# Designing a minibinder against an Actinomycetota thioesterase domain protein

The starting design is a 79-residue minibinder with two helices, set against a thioesterase domain-containing protein from Actinomycetota. All structures and binding effects here are computed, not measured, and may be mistaken.

Target sequence: MTTDITSSLGAGFDSEIGLQFLELTPDGGVARLEINDKLLQPWGIVHGGVYCAVIESLASVSGQVWLSENGGGHVVGVNNNTDFLRAISAGTVTAVSVPIHRGRRQQLWLITITDDNERVVARGQVRLQNLPPE

Starting design: SENTEMMNALVGEFMALNRELRDAERELRRVKRELESGDGGNPAELEKRIAELEAEIEELRAEIKEVIQMLREVTKANQ

In silico complex, binder last:
Amino acid sequence: MTTDITSSLGAGFDSEIGLQFLELTPDGGVARLEINDKLLQPWGIVHGGVYCAVIESLASVSGQVWLSENGGGHVVGVNNNTDFLRAISAGTVTAVSVPIHRGRRQQLWLITITDDNERVVARGQVRLQNLPPE
Amino acid sequence: SENTEMMNALVGEFMALNRELRDAERELRRVKRELESGDGGNPAELEKRIAELEAEIEELRAEIKEVIQMLREVTKANQ
């Protein structure tokens, strides 16, 4: 088992963009991301894919925490429907997850991302499938 | 802050433990299939491996439960 913090954050994309978790319980969480130049699309605003990745990651981790206490198993993402609502190029964004539905077979989570002025910059719903223990 | 660093470490540990659990569960299913089919080896060794995996799975589940409790405590401290 590795205890490297980079490894622990699920190495790869989430680690590379600098996603940091501030709160996480079975009922939801809060994550934060500082915007830097590597996150911008070529015309100078945050790449929409960054928001999709943040929304997917926070929803998945939130759903896994809940599932681990509610029967066990593993979540997989089924759908990510994200709206991009405000263009920004700098600052910090905060993502908050809230459960809409948590059932035996599926979960639905709402993630809202706000900028430094608490204005919504993106919002998405993620549908997760609950898989039984392998 | 220290609580933020602790939260990120706990989330990382949570994800790593879940990967380990999923891997152990997958291996347990594979070994059980191997024992049931009669392919691939000494039944006594396969049964020993199953017992080892079941013990590992129970330990991982307990560790995950502990980490979730710590996630709750650090989240509360951050509010």
């Amino acid at each position: 088992m590795t205890t490297d913090i980079t490894s622990s954050l699920g190495a790869g994309f989430d680690s590379e963009i600098g996603l940091q978790f501030l709160e996480l319980t079975p009922d939801g969480g809060v994550a934060r991301l500082e915007i830097n130049d590597k996150l911008l699309q070529p015309w100078g605003i945050v790449h929409g894919g960054v928001y999709c990745a943040v929304i997917e990651s926070l929803a998945s981790v939130s759903g896994q925490v809940w599932l681990s206490e509610n029967g066990g198993g593993h979540v997989v993402g089924v759908n990510n429907n994200t709206d991009f609502l405000r263009a920004i190029s700098a600052g910090t964004v905060t993502a908050v997850s809230v459960p809409i539905h948590r059932g035996r077979r599926q979960q639905l989570w709402l993630i809202t991302i706000t900028d430094d002025n608490e204005r919504v910059v993106a919002r998405g719903q993620v549908r997760l499938q609950n898989l039984p223990p392998e | 802050s220290e609580n933020t660093e602790m939260m990120n470490a706990l989330v990382g540990e949570f994800m790593a433990l879940n990967r380990e659990l999923r891997d152990a569960e997958r291996e347990l299913r594979r070994v059980k299939r191997e024992l049931e089919s009669g392919d691939g080896g000494n039944p006594a060794e396969l049964e020993k491996r199953i017992a080892e995996l079941e013990a590992e799975i129970e330990e991982l589940r307990a560790e995950i439960k502990e980490v979730i409790q710590m996630l709750r405590e650090v989240t509360k401290a951050n509010q």

The binder's first helix runs from target Q20 to E23, past target V61, Q64 and V65, to target H74, P133 and E134. Its second helix returns across target V65 and E69 to the stretch from target L22 to P26. Each trial makes one or more replacements in the template, the best design so far, and is compared with it. Replacements always refer to the binder.

1. What does N78R do near the end of the second helix? The predicted effect is negative. Binder N78 hydrogen-bonds to the backbone of target L22, whereas arginine lies against target L22 and E23 and forms a salt bridge with E23. In this setting, the new charge pair may not make up for the lost backbone bond.

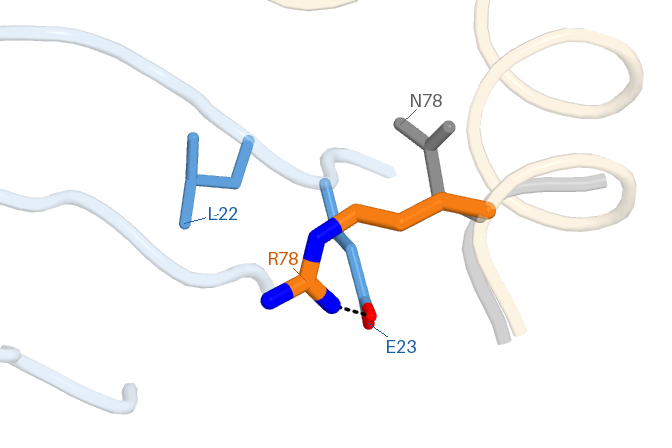
N78R beside target L22 and E23, with the old side chain gray, the new one orange and target residues blue. Throughout, dashed lines are the polar contacts of just the one model drawn; some don't hold up in repeat predictions, and the text doesn't count them.

2. How do E20K, R26A, R72Y and Q79S fare together? By the model, this variant is far less likely to bind, and it has no reliable placement. In the template, binder R26 and R72 form salt bridges with target E134 and E69, and binder Q79 hydrogen-bonds to target E23. Disturbing three polar links at once may be too costly. Binder E20 only grazes the target.

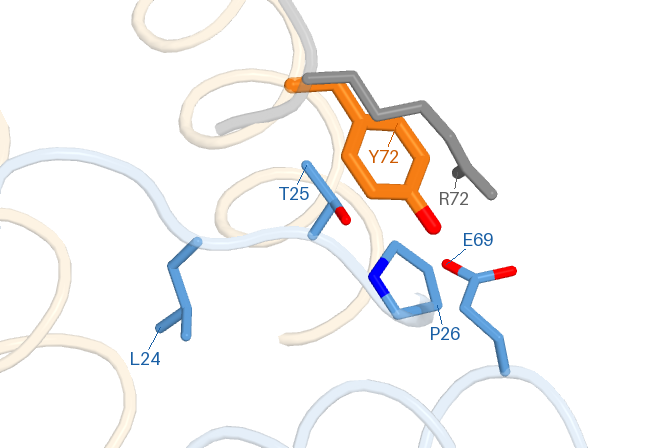
R72Y with target L24, T25, P26 and E69.

3. What follows from N78Y? The predicted effect is strongly negative. Tyrosine gives up the bond to the backbone of target L22 and finds no lasting contact, while binder I68 loses its packing against target V65. A bulky ring seems poorly suited to this strand edge.

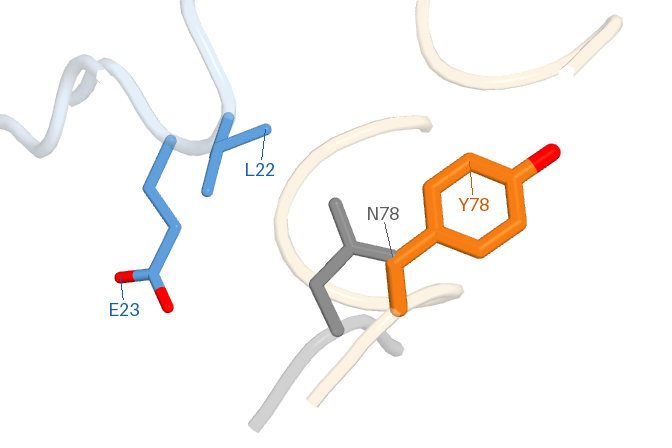
N78Y with target L22 and E23.

4. What happens with N8S, V11P, R22Y and R72H? Binding becomes much less likely in the model, which cannot settle on a pose. The set alters binder N8 and V11, both on target F21, and the arginines paired with target E134 and E69. Proline also tends to disrupt helices, although its share of the damage is not isolated.

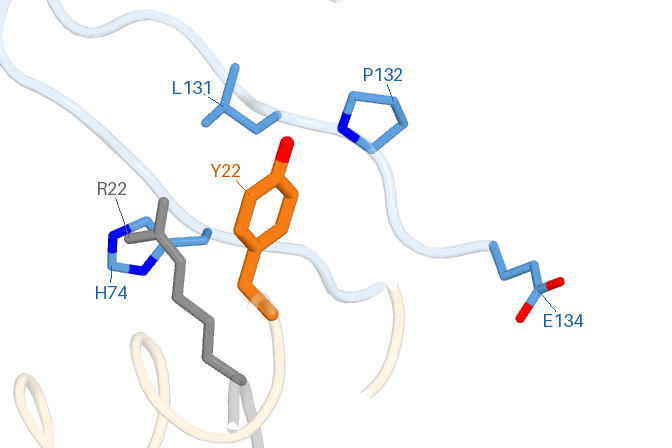
R22Y with target H74, L131, P132 and E134.

5. Where do R19M, R22K, I68E and Q79F lead? The predicted effect is large and negative, with no dependable pose. Binder I68 had rested on target V65 and E69, so glutamate there could put a charge beside both a nonpolar side chain and another acid. Phenylalanine cannot reproduce binder Q79's hydrogen bond to target E23. Lysine keeps the charge at binder position 22, and binder R19 had no stable contact.

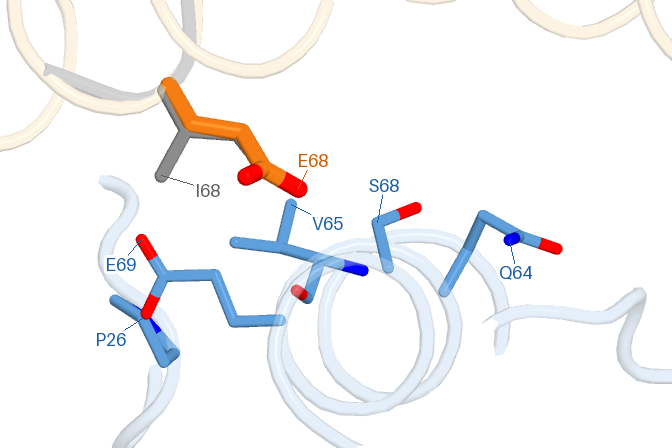
I68E laid onto the template's pose, with target P26, V65, S68 and E69.

6. What is the result of V11H, R26H, T75E and Q79F? The design is far less likely to bind, by the model, and its position is uncertain. Binder T75 normally bonds to the backbone of target L24 and touches target E23, which might repel a glutamate. The other replacements disturb template contacts with target F21, E134 and E23.

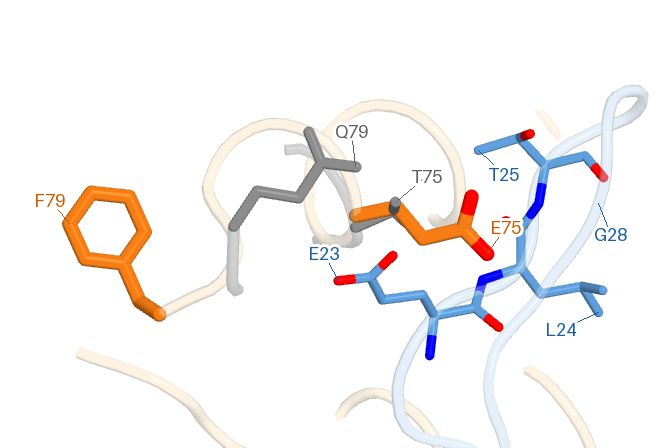
T75E and Q79F laid onto the template's pose, with target E23, L24 and T25.

7. How does R22M in the first helix turn out? The predicted effect is positive, and this variant becomes the template. Binder R22 had touched target H74 and formed a salt bridge with target E134; methionine keeps only the H74 contact. A flexible, uncharged chain may suit the histidine ring, and with other binder arginines near target E134, this bridge appears dispensable.

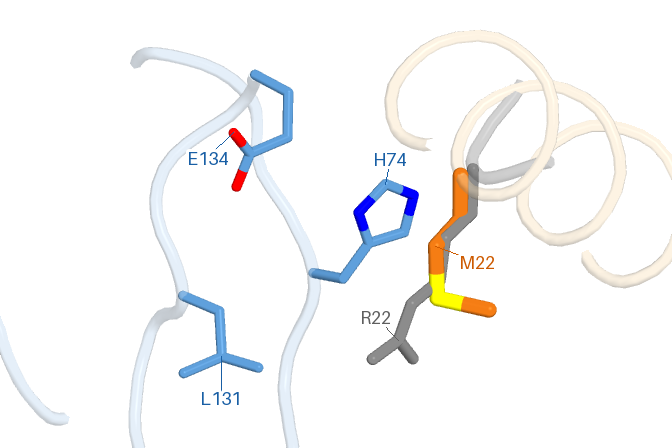
R22M with target H74, L131 and E134.

8. What comes of R19H, I57L, L71M and N78R? By the model, the design is more likely to bind, and all four are carried forward. Binder M71 packs against target L24 as leucine did, while binder R78 trades the backbone bond to target L22 for packing and a salt bridge with target E23. Binder H19 and L57 make no lasting target contact. Elsewhere, binder M7 gains target L24, binder I68 gains target P26, and binder M15 loses its packing on target V61. Closer nonpolar packing may explain the gain, but no single replacement can take credit, and N78R alone was unfavorable in trial 1.

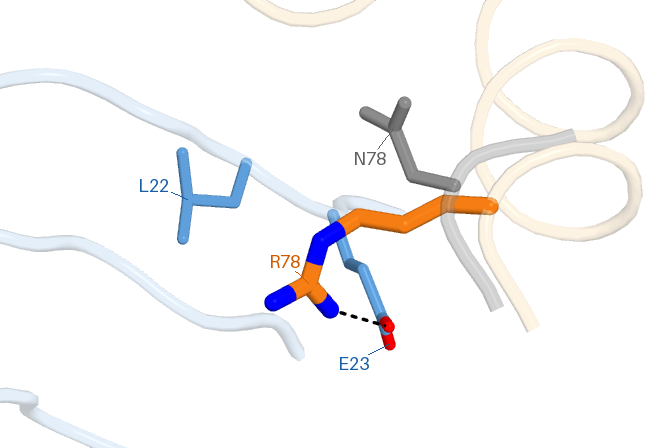
N78R with target L22 and E23.

9. What do G12Y, M15N, E25I and R78K do? The model makes binding much less likely. Isoleucine keeps binder E25's contacts with target P133 and E134 but loses its hydrogen bond to target H74. Lysine lacks binder R78's salt bridge to target E23, and binder Q79 loses packing there too. New contacts from binder Y12 to target L9 and binder F14 to target V61 apparently cannot compensate. Binder position 15 grazes target V61 either way.

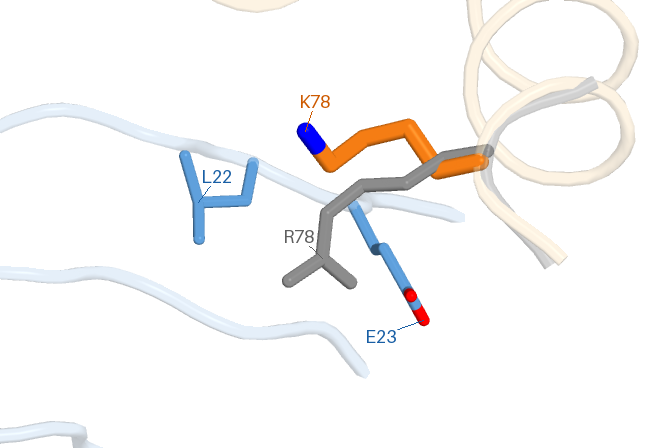
R78K with target L22 and E23.

10. How does the template respond to G12L, F14L, N18D and T75Q? The predicted effect is sharply negative, and no trustworthy pose emerges. Binder F14 had covered target Q64, V65 and S68, while binder N18 and T75 hydrogen-bonded to target Q64 and the L24 backbone. Changing the size or charge of all three may spoil the fit. Binder G12 had no regular contact.

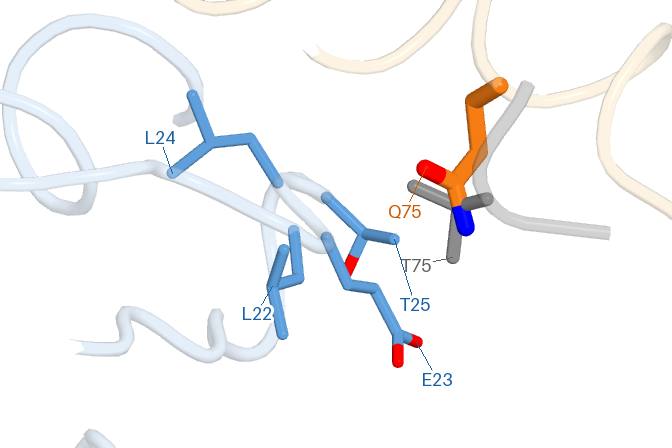
T75Q with target L22, E23, L24 and T25.

11. What does E34L do in the first helix? The predicted effect is about neutral, so the template stays. Neither side chain holds a target contact, which probably explains the indifference. Binder E25 gains a hydrogen bond to the backbone of target E134, without evident benefit.

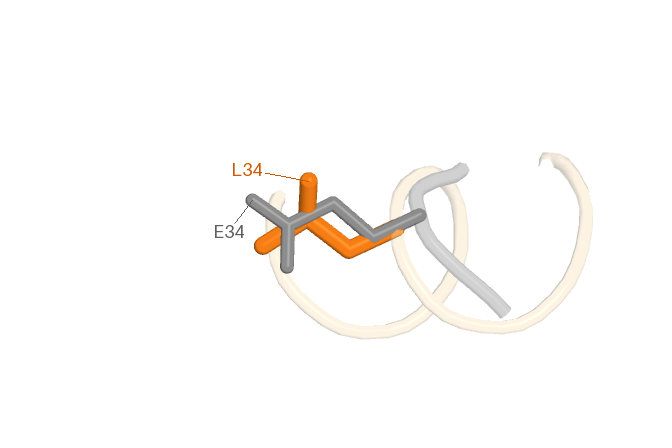
E34L, with no target residue near enough to be drawn.

12. What about F14I? This variant is less likely to bind, by the model. Phenylalanine spans target Q64, V65 and S68, but isoleucine keeps no steady hold on them, although binder M71 gains target V65. Being nonpolar seems insufficient here: the shorter, branched side chain probably lacks the ring's reach and breadth.

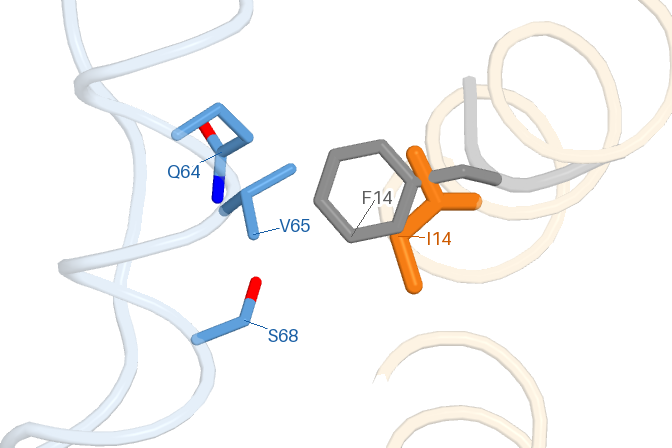
F14I with target Q64, V65 and S68.

13. How does M15I compare? The modelled likelihood of binding is essentially unchanged, and the replacement is not kept. Methionine only brushes target V61, while isoleucine packs against target L9 and G10. These peripheral contacts appear to add little.

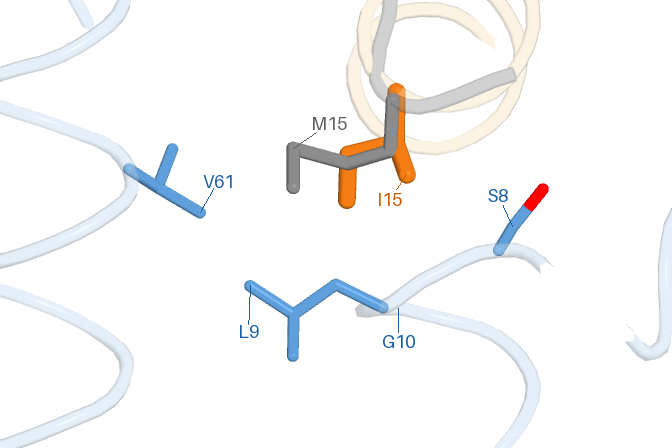
M15I with target S8, L9, G10 and V61.

14. What happens under M7S, E25K, I64L and R72D? The predicted effect is heavily negative, leaving the pose unresolved. Serine is probably too small to match binder M7's coverage of target F21 through L24. Two charges also reverse: binder E25 had bonded to target H74, and binder R72 had paired with target E69, which aspartate could repel. Binder I64 barely reached target S68.

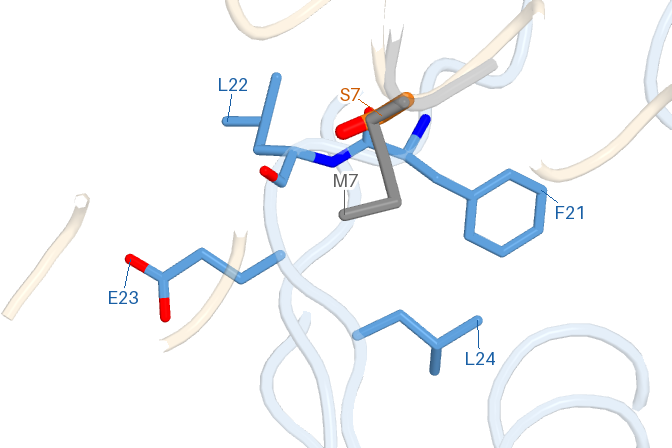
M7S laid onto the template's pose, with target F21, L22, E23 and L24.

15. What is the outcome of M7F, G12Y, E25I and I68V? By the model, binding is far less likely. The binder shifts, with its F7 retaining methionine's partners and its Y12 bonding to the backbone of target D14 and L19. However, binder I25 loses target H74 and E134, and binder V68 merely grazes target E69, giving up target P26 and V65. Binder T4, N8 and F14 also lose packing. The added contacts, including some from binder V11, M15 and R78, may come at the expense of the original fit.

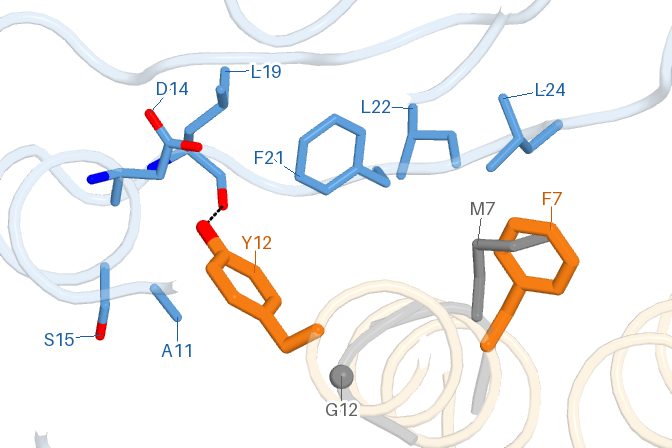
M7F and G12Y with target D14, S15, L19, F21, L22 and L24.

16. How do V11L, R29W, M71Y and R78N fare? The model finds no convincing pose and rates binding as much less likely. Larger side chains at binder positions 11 and 71 might crowd target F21 and L24. The set also removes the arginines that form salt bridges with target E134 and E23, so the cause cannot be narrowed down.

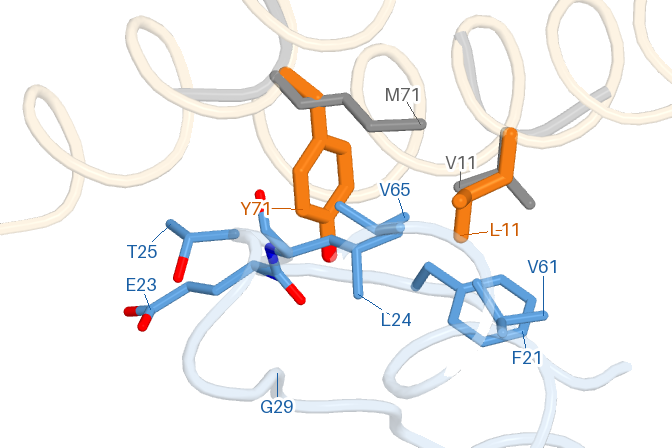
M71Y and V11L laid onto the template's pose, with target F21, L24, V61 and V65.

17. What results from E25S, I64M, I68Q and R78M? The predicted effect is strongly negative. Binder S25 loses the bond to target H74, binder Q68 only skims the surface around target V65, and binder M78 touches target L22 without bridging to E23. Binder position 64 remains marginal. Despite small gains elsewhere, binder M7, N8 and R72 lose packing, suggesting a broadly looser interface.

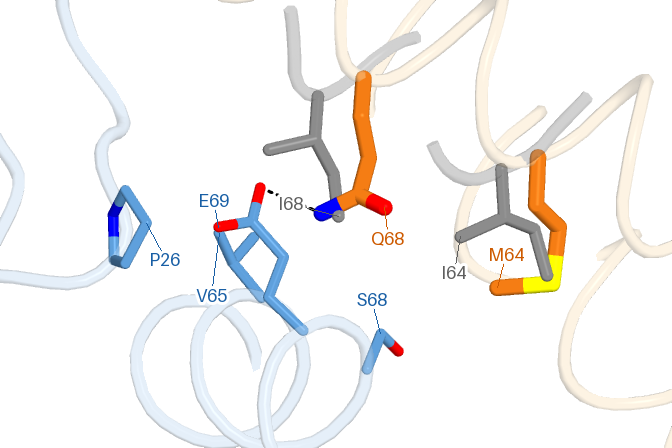
I68Q and I64M with target P26, V65, S68 and E69.

18. What do V11S, L21I, E25M and I68V do? The design is far less likely to bind, by the model, with no secure placement. Binder V11 and I68 had supplied nonpolar contact with target F21 and with target P26 and V65, which smaller residues may not match. Methionine is a poor substitute for binder E25's hydrogen bond to target H74. Binder L21 only brushed that histidine.

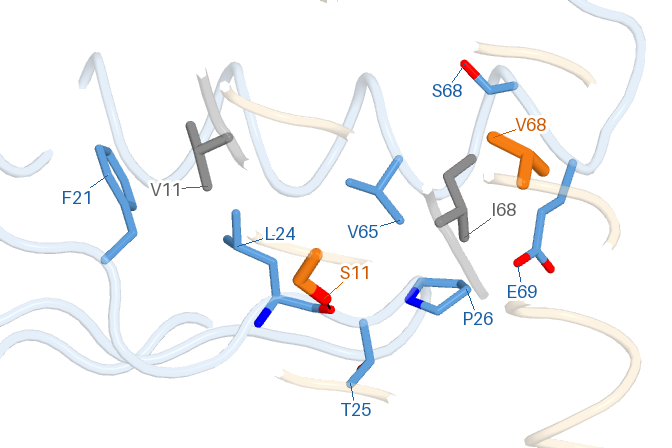
I68V and V11S with target F21, L24, P26, V65 and E69.

The best design overall comes from trial 8 and carries R19H, R22M, I57L, L71M and N78R. Its interface is confidently modelled, and it is predicted to be more likely to bind than the starting design.

Final design: SENTEMMNALVGEFMALNHELMDAERELRRVKRELESGDGGNPAELEKRIAELEAELEELRAEIKEVIQMMREVTKARQ

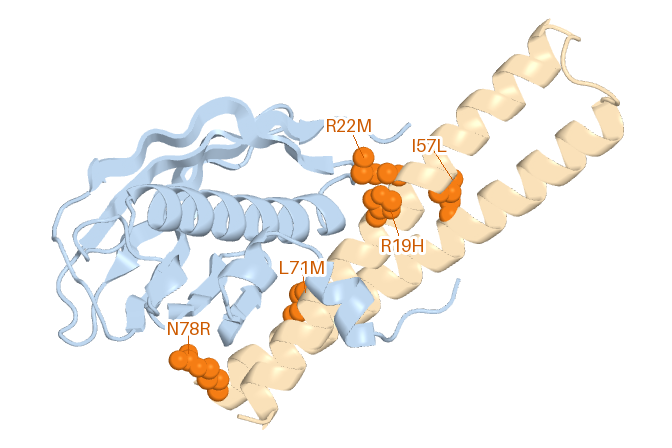
The final complex, with the target pale blue, the binder pale orange and side chains that differ from the start as orange spheres.

For this target, the predictions favor a nonpolar center with well-placed polar contacts around it. Single replacements give the clearest evidence: phenylalanine over isoleucine at binder position 14, against target Q64, V65 and S68, and methionine over arginine at binder position 22, against target H74. Binder M7, V11, I68 and M71 complete the packing over target F21, L24, P26 and V65, though their support comes only from combined replacements.

With the same caution, the predictions favor keeping binder N8 and T75 for hydrogen bonds to the target's strand backbone, and binder N18, E25 and Q79 for bonds to target Q64, H74 and E23. Binder R29 and R72 supply positive charges for target E134 and E69. Binder position 78 depends on context: asparagine does better in the starting design, while arginine appears in the best combination.

The predictions argue against tyrosine at binder position 78 and against combinations that shrink the nonpolar center, put acids beside the target's glutamates or remove several polar links together. Extra contacts alone, as with M15I, need not make binding more likely in the model.